Client: The target is an SRPBCC family protein from an Actinomycetes bacterium, possibly just one domain of it, and the binder is an 80-residue minibinder.

Target sequence: MAGQGTSGPRVNALRKEVAVGAEATSRAPAEVVWDLLADLRSHREWGGERQKRNTRLLSLDAPEGPAKVGTEFRTQGRDPLGTFTDRSVVTEATRPSVFEFVTEAHLETKKGKVTDWTVVHRYELEPTGAGCRIRYTVRITRISELIGALALFKVPGLRSLGMKASAGVGKRGVRNLARLAEERGMDHGKGEQR

Starting binder: SEKEAIAKFLEILEVVSKKLLKDDEVTPEQKKIVRILLEASEKGDLKGIHDVFDKESDNDEFIDLFLMIIEEVAEYFDKR

The predicted pose of the binder on its target:
């Protein structure tokens, strides 16, 4: 029955890992940006927003305080493709330079089609004289099935459109993170005169 | 084939664009972009669509519009 089919090697319809990157700079120190990353509840404030008619975050279940390796959090909601349920675990939390978590995403379309995927979210912070550089990489390492509109990813010309849009969403997120960090790190006497 | 899949996508985008032009939740700024996408899809101009995505990649109104487009495309596939 279901257990028999799920106990072997995990199904992966990808031939290669798919990766999208985005960058921003912040005038805030890397430590401030990293502390926001580790405050999982803050991700709602600066992350790519899904609060439009067809995208809705219904719940975010995350512990308070700084996340560490092994910290789990969950999200549920709707996105353009259907209803999603995500489970995430922090896999690297090296203050102030790296924050990474792995998400196991479950998507069910309105007609009950299901796909699962594994996504690695990685943030790397590099101190600069005036603040830090934020590098964000999203890597999709596994997808169980390319259902519905996801089948368009099989076509290079259409896949590149999706990649461009995904990069834009990512860039909005890291831009918002950089700005939020600046707002919380702005005090009299900080090196804004440099 | 790749060519047939692109033609099918452009056909779907045309249908979706016409629907979004009548949608009261789509802002006037977003409708301007939809009109450009509709014209490109009617001409079979995939490059024109890529150009919109390149030009508007930092535009939050376009990112929100893109999410609406993806939902409509997904619904199209779900009706098959």
């Amino acid at each position: 029955m279901a257990g028999q089919g799920t106990s072997g090697p995990r199904v992966n319809a990808l031939r290669k890992e798919v990766a999208v990157g985005a960058e921003a700079t912040s005038r805030a120190p890397a430590e401030v940006v990293w502390d926001l990353l580790a405050d999982l509840r803050s991700h709602r404030e600066w992350g790519g927003e899904r609060q439009k008619r067809n995208t809705r975050l219904l719940s975010l279940d995350a512990p308070e305080g700084p996340a560490k390796v092994g910290t789990e959090f969950r999200t549920q909601g709707r996105d353009p493709l259907g209803t999603f349920t995500d489970r995430s675990v922090v896999t690297e939390a090296t203050r102030p330079s790296v924050f990474e978590f792995v998400t196991e995403a479950h998507l069910e379309t309105k007609k009950g089609k299901v796909t699962d995927w594994t996504v690695v979210h990685r943030y790397e912070l590099e101190p600069t004289g005036a603040g830090c550089r934020i590098r964000y990489t999203v890597r999709i390492t596994r997808i169980s099935e390319l259902i519905g509109a996801l089948a368009l990813f099989k076509v290079p010309g259409l896949r590149s459109l999706g990649m461009k849009a995904s990069a834009g969403v990512g860039k909005r997120g890291v831009r918002n993170l950089a700005r939020l960090a600046e707002e919380r790190g702005m005090d009299h006497g900080k090196g804004e005169q440099r | 084939s790749e060519k047939e899949a692109i033609a099918k996508f452009l056909e779907i985008l045309e249908v979706v664009s016409k629907k979004l032009l009548k949608d009261d939740e789509v802002t006037p700024e977003q409708k301007k972009i939809v009109r450009i996408l509709l014209e490109a899809s009617e001409k079979g101009d995939l490059k024109g669509i890529h150009d919109v995505f390149d030009k508007e990649s930092d535009n939050d109104e376009f990112i929100d519009l893109f999410l609406m487009i993806i939902e409509e495309v997904a619904e199209y596939f779900d009706k098959r």

What does the site look like?

Consultant: A helical stretch of the target offers hydrophobic L152, L158 and L161, followed by basic K164, K171, R172 and R175. Nearby loops contribute R53, N54, P80, L81, K110 and V155. All structures and binding outcomes here are computed, not measured.

Client: Trial 1 makes the binder substitutions F9->L and D78->S. F9 rests against the target's L152, L158 and L161, and D78 has a backbone hydrogen bond with K111. What happens?

Consultant: Predicted affinity falls sharply, so the start remains the current lead. L9 no longer reaches L161, and S78 loses K111. The aromatic ring probably covers the leucine patch better, though either substitution could be responsible.

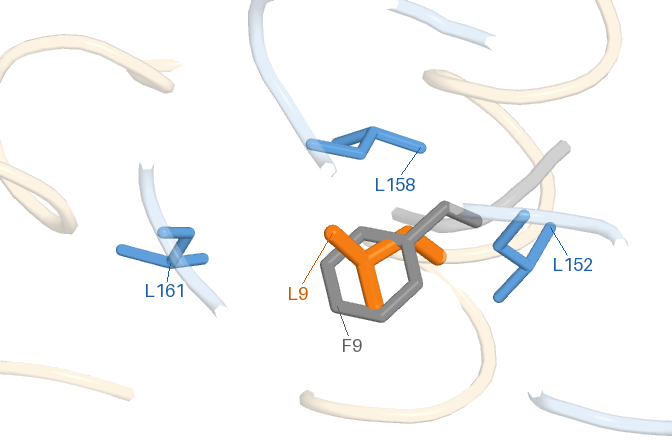
F9->L beside the target's L152, L158 and L161, with the old side chain gray, the new one orange and target residues blue. These views use one predicted model apiece and draw its polar contacts as dashes; only those that persist from model to model count as bonds in the text.

Client: Trial 2 tries I6->V, L67->D and I70->L. I6 touches the target's V155 and L158, L67 and I70 both touch P80, and L67 has a backbone hydrogen bond with N54.

Consultant: The set is predicted to boost binding and becomes the current lead. D67 hydrogen-bonds to the backbone of the target's R53 and N54, L70 adds L81, and V6 keeps only L158. Aspartate plausibly suits that polar loop better than leucine.

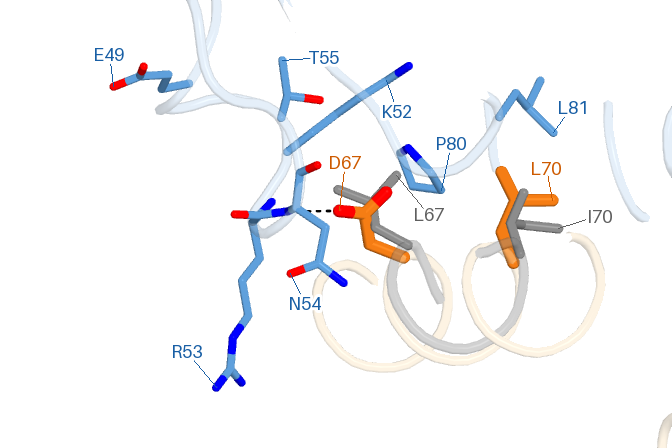
L67->D and I70->L with the target's R53, N54, P80 and L81.

Client: Trial 3 has E2->D, A5->L and D58->E. E2 touches the target's V155, A5 only grazes V155 and L158, and D58 forms a salt bridge with K171.

Consultant: A predicted gain, and all three carry forward. L5 now rests on V155, as does D2, while E58 touches K171 without the salt bridge. The added hydrophobic contact from L5 is the likeliest explanation.

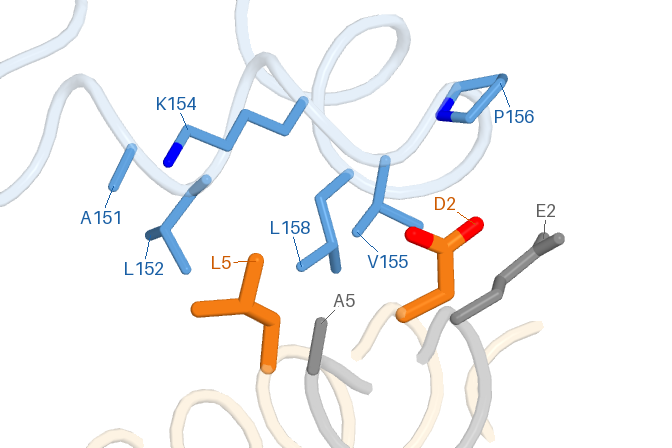
A5->L and E2->D near the target's K154, V155 and L158.

Client: What about trial 4, with D64->A, A74->E and K79->F? D64 pairs with the target's R172, A74 sits against L81, and K79 hardly reaches K111.

Consultant: It comes out behind in the prediction and is dropped. A64 gives up the salt bridge, and F79 finds no stable partner. E74 keeps L81 and hydrogen-bonds to the A149 backbone, but the binder's E75 loses its bridge to K110. The lost charge pairs may outweigh the new bond.

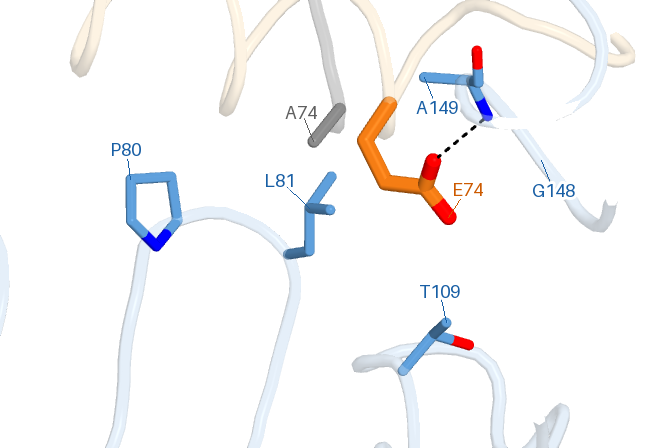
A74->E among the target's P80, L81 and A149.

Client: Trial 5 combines F53->I, I63->W, F66->Y and A74->L. F53 lies on the target's L161, K164 and A165, I63 on G168, V169 and R172, F66 on A165, and A74 on L81.

Consultant: This version is less likely to bind, by the model, and the current lead stands. I53 loses A165, W63 trades V169 for A165, Y66 adds V169, and L74 adds P80. The binder's E25 also loses its bridge to R53. Extra bulk may shift how the binder sits, but no single cause is isolated.

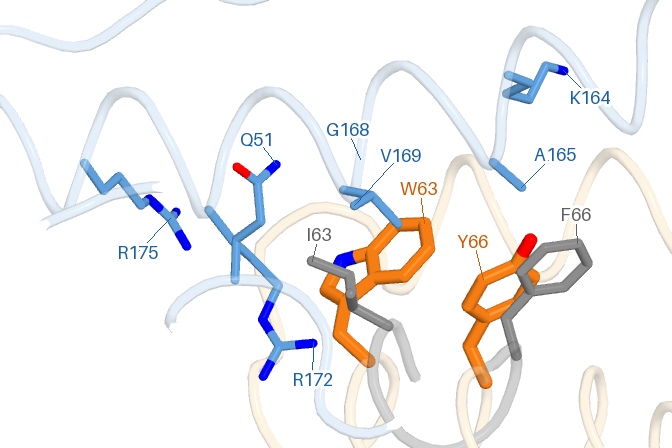
I63->W and F66->Y against the target's A165, G168, V169 and R172.

Client: Trial 6 is D2->E, L5->A, H50->Q and D67->Y. D2 and L5 touch the target's V155. H50 contacts S160 and L161 and hydrogen-bonds to K164 and the G157 backbone, while D67 bonds to the N54 backbone.

Consultant: Together they are predicted to diminish binding, so none is kept. E2 still touches V155, but A5 barely does. Q50 moves its hydrogen bond from K164 to S160, and Y67 lies against T55, P80 and V169 without bonding to N54. Losing both the leucine contact and the loop bond probably hurts.

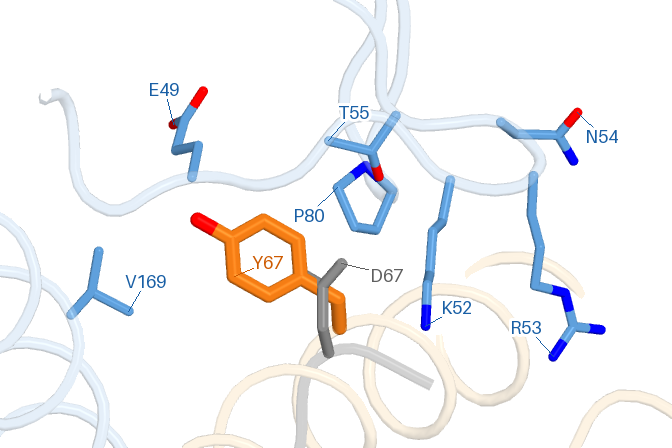
D67->Y beside the target's N54, T55, P80 and V169.

Client: Trial 7 brings D2->Q, V6->W, I63->Y and D67->Q. D2 touches the target's V155, V6 touches L158, I63 meets G168, V169 and R172, and D67 bonds to the N54 backbone.

Consultant: Predicted affinity falls, leaving the current lead in place. Q2 hydrogen-bonds to the K154 backbone and Q67 to T55, but the N54 bond goes. W6 reaches only L158, and Y63 loses G168. The binder's F9 slips off L161 and D64 off R172, suggesting that the larger residues disturb their neighbours.

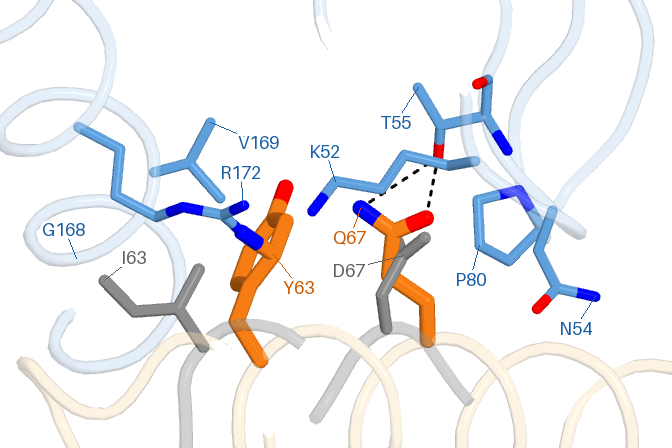
D67->Q and I63->Y with the target's N54, T55, V169 and R172.

Client: Trial 8 pairs F53->T with V73->I. F53 covers the target's L161, K164 and A165, and V73 just brushes A149 and L152.

Consultant: The pair gives a predicted loss and is set aside. Both new residues meet the same partners as before, so the contacts explain little. Threonine may simply bury less hydrophobic surface than phenylalanine.

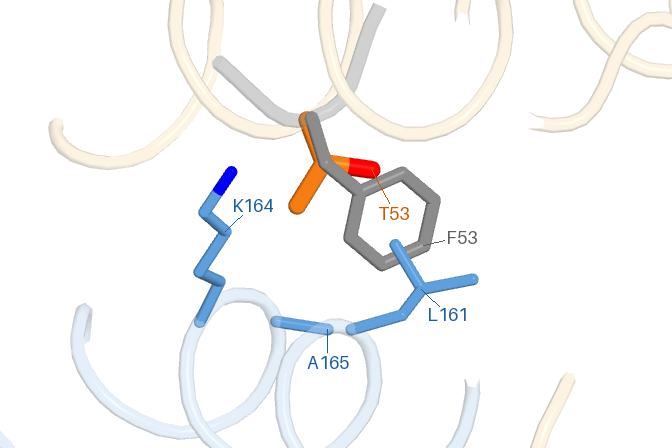
F53->T facing the target's L161, K164 and A165.

Client: In trial 9 we have S57->H and E75->D. S57 scarcely touches the target's K164 and G168, and E75 forms a salt bridge with K110.

Consultant: This comes out ahead in the prediction and becomes the current lead. H57 settles against K164, and D75 preserves the bridge. The histidine ring may help by covering the lysine's long side chain, even though the binder's H50 loses its hydrogen bond to it.

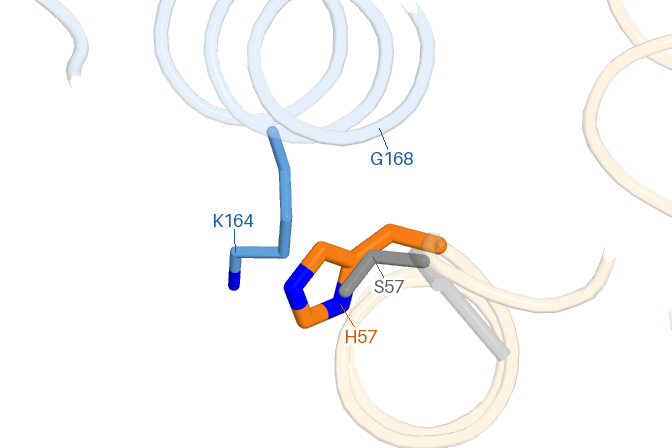
S57->H next to the target's K164 and G168.

Client: Trial 10 makes L5->F, F53->A, D54->S and D67->E. L5 touches the target's K154 and V155, F53 touches L161 and K164, D54 pairs with K164, and D67 bonds to the R53 and N54 backbone.

Consultant: The predicted loss is large, and nothing carries forward. F5 meets A151 and V155, A53 loses L161, and S54 replaces a salt bridge with a hydrogen bond. E67 touches only P80. It retains the charge but not the loop bonds, so aspartate's shorter reach probably matters.

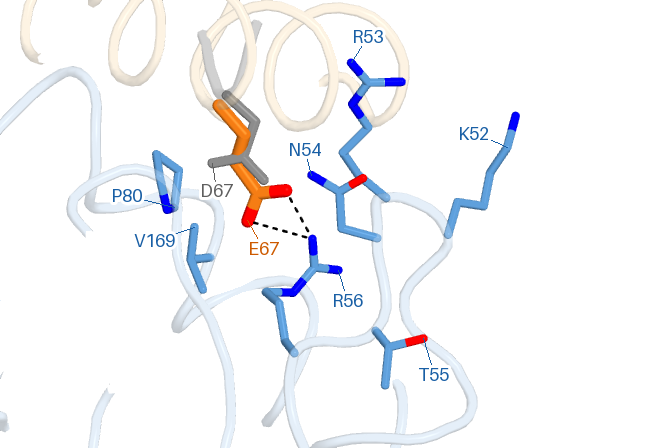
D67->E with the target's R53, N54 and P80.

Client: How does trial 11 fare, with F53->A, D60->A and D64->F? F53 rests on the target's L161 and K164, D60 pairs with R172 and R175, and D64 touches R53 and pairs with R172.

Consultant: It is far less likely to bind, by the model, and is discarded. Both alanines barely reach the target, and F64 turns to Q51. Stripping acidic partners from the arginines while removing a hydrophobic ring likely weakens both kinds of contact.

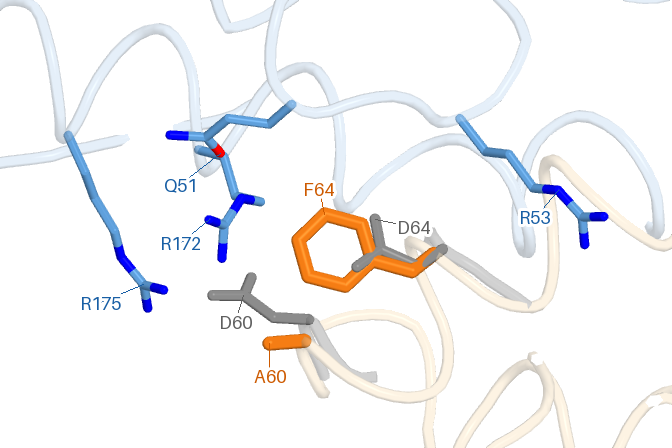
D64->F and D60->A near the target's Q51, R53, R172 and R175.

Client: Trial 12 tries H50->M, F53->Y, H57->D and L70->V. H50 hydrogen-bonds to the target's G157 backbone, H50 and F53 touch L161, F53 and H57 touch K164, and L70 spans P80 and L81.

Consultant: Predicted affinity drops steeply, so the current lead holds. M50 loses the backbone bond, D57 leaves K164, and V70 loses L81. Y53 keeps the same partners. The lost contacts may add up, and the tyrosine's own effect is unclear.

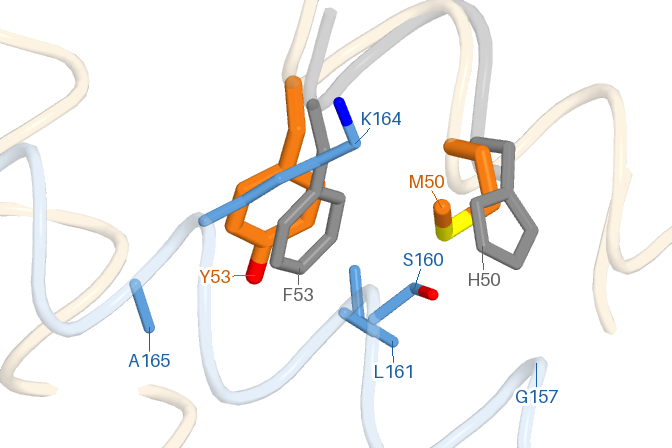
H50->M and F53->Y along the target's G157, L161 and K164.

Client: Trial 13 has E58->Y, F66->Y, E71->K and A74->S. E58 touches the target's K171, F66 touches A165, E71 hydrogen-bonds to N54 and touches P80, and A74 meets L81.

Consultant: Predicted affinity rises, and all four join the current lead. Y58 lies across G168 and K171, plausibly using the room that glycine leaves. Y66 and S74 keep their partners, while the binder's D67 gains a hydrogen bond to N54. K71 touches N54 and P80 but sits near the like-charged K110, so it may only be tolerated.

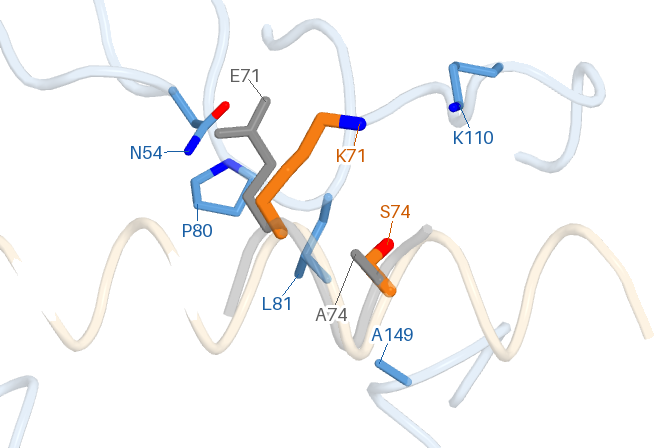
E71->K and A74->S beside the target's N54, P80, L81 and K110.

Client: Trial 14 is H57->S, Y58->E and S74->A. H57 rests on the target's K164, Y58 on G168 and K171, and S74 on L81.

Consultant: These reversions are predicted to diminish binding and are not kept. S57 barely reaches K164, E58 forms a salt bridge with K171 but loses G168, and A74 still touches L81. Ring contacts along this helix seem to be worth more than that charge pair.

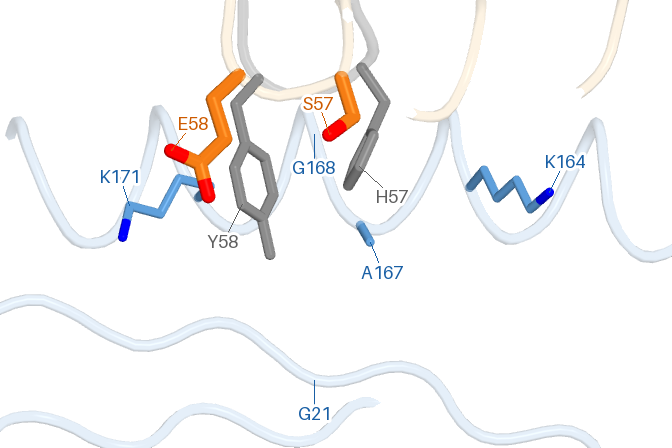
Y58->E and H57->S against the target's K164, G168 and K171.

Client: Trial 15 combines V6->L, L46->R, D60->E and D75->T. V6 touches the target's L158, and L46 grazes L158 and L161. D60 rests on R172, with a backbone hydrogen bond and salt bridges to it and R175, and D75 pairs with K110.

Consultant: It comes out far behind in the prediction and is dropped. L6 adds V155, but R46 and T75 make no lasting contact. E60 keeps the salt bridges while losing its other contacts with R172. Those losses, the missing K110 bridge and a charge near the leucine patch could all contribute.

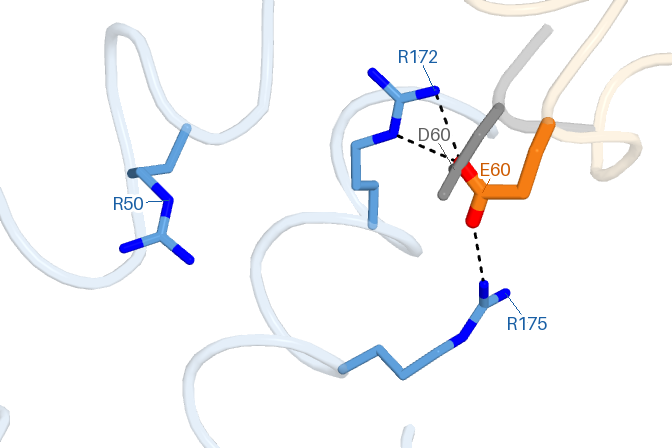
D60->E with the target's R50, R172 and R175.

Client: Which design is best overall?

Consultant: The one from trial 13, which also carries the substitutions from trials 2, 3 and 9. It is far ahead of the start in predicted binding, with a confidently modelled interface.

Final binder: SDKELVAKFLEILEVVSKKLLKDDEVTPEQKKIVRILLEASEKGDLKGIHDVFDKEHYNDEFIDLYDMILKEVSDYFDKR

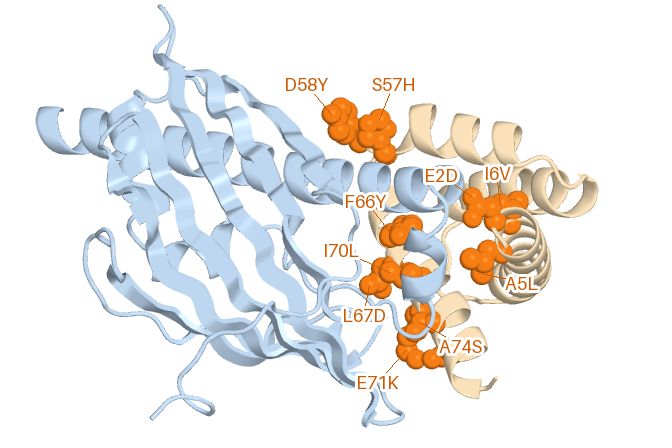
The whole final complex, with the target pale blue, the binder pale orange and side chains that differ from the start as orange spheres.

Client: So what does this target want from a binder?

Consultant: The predictions favor hydrophobic cover for the target's V155 and leucine patch, from the binder's L5, V6, F9, I49, F53 and F77, with L70 on the target's P80 and L81. They favor rings at binder positions 57 and 58, lying along the target's K164, G168 and K171. They also favor short, well-placed polar groups: the binder's H50 at the G157 backbone, D67 at the N54 loop, D54 at K164, D60 and D64 at R172, and D75 at K110.

On the binder, they argue against shrinking F9, replacing F53 or D67, putting large aromatics at 63, enlarging 74, or removing the acids that face the target's basic residues. Every trial changes several positions, so these preferences are inferences from combinations.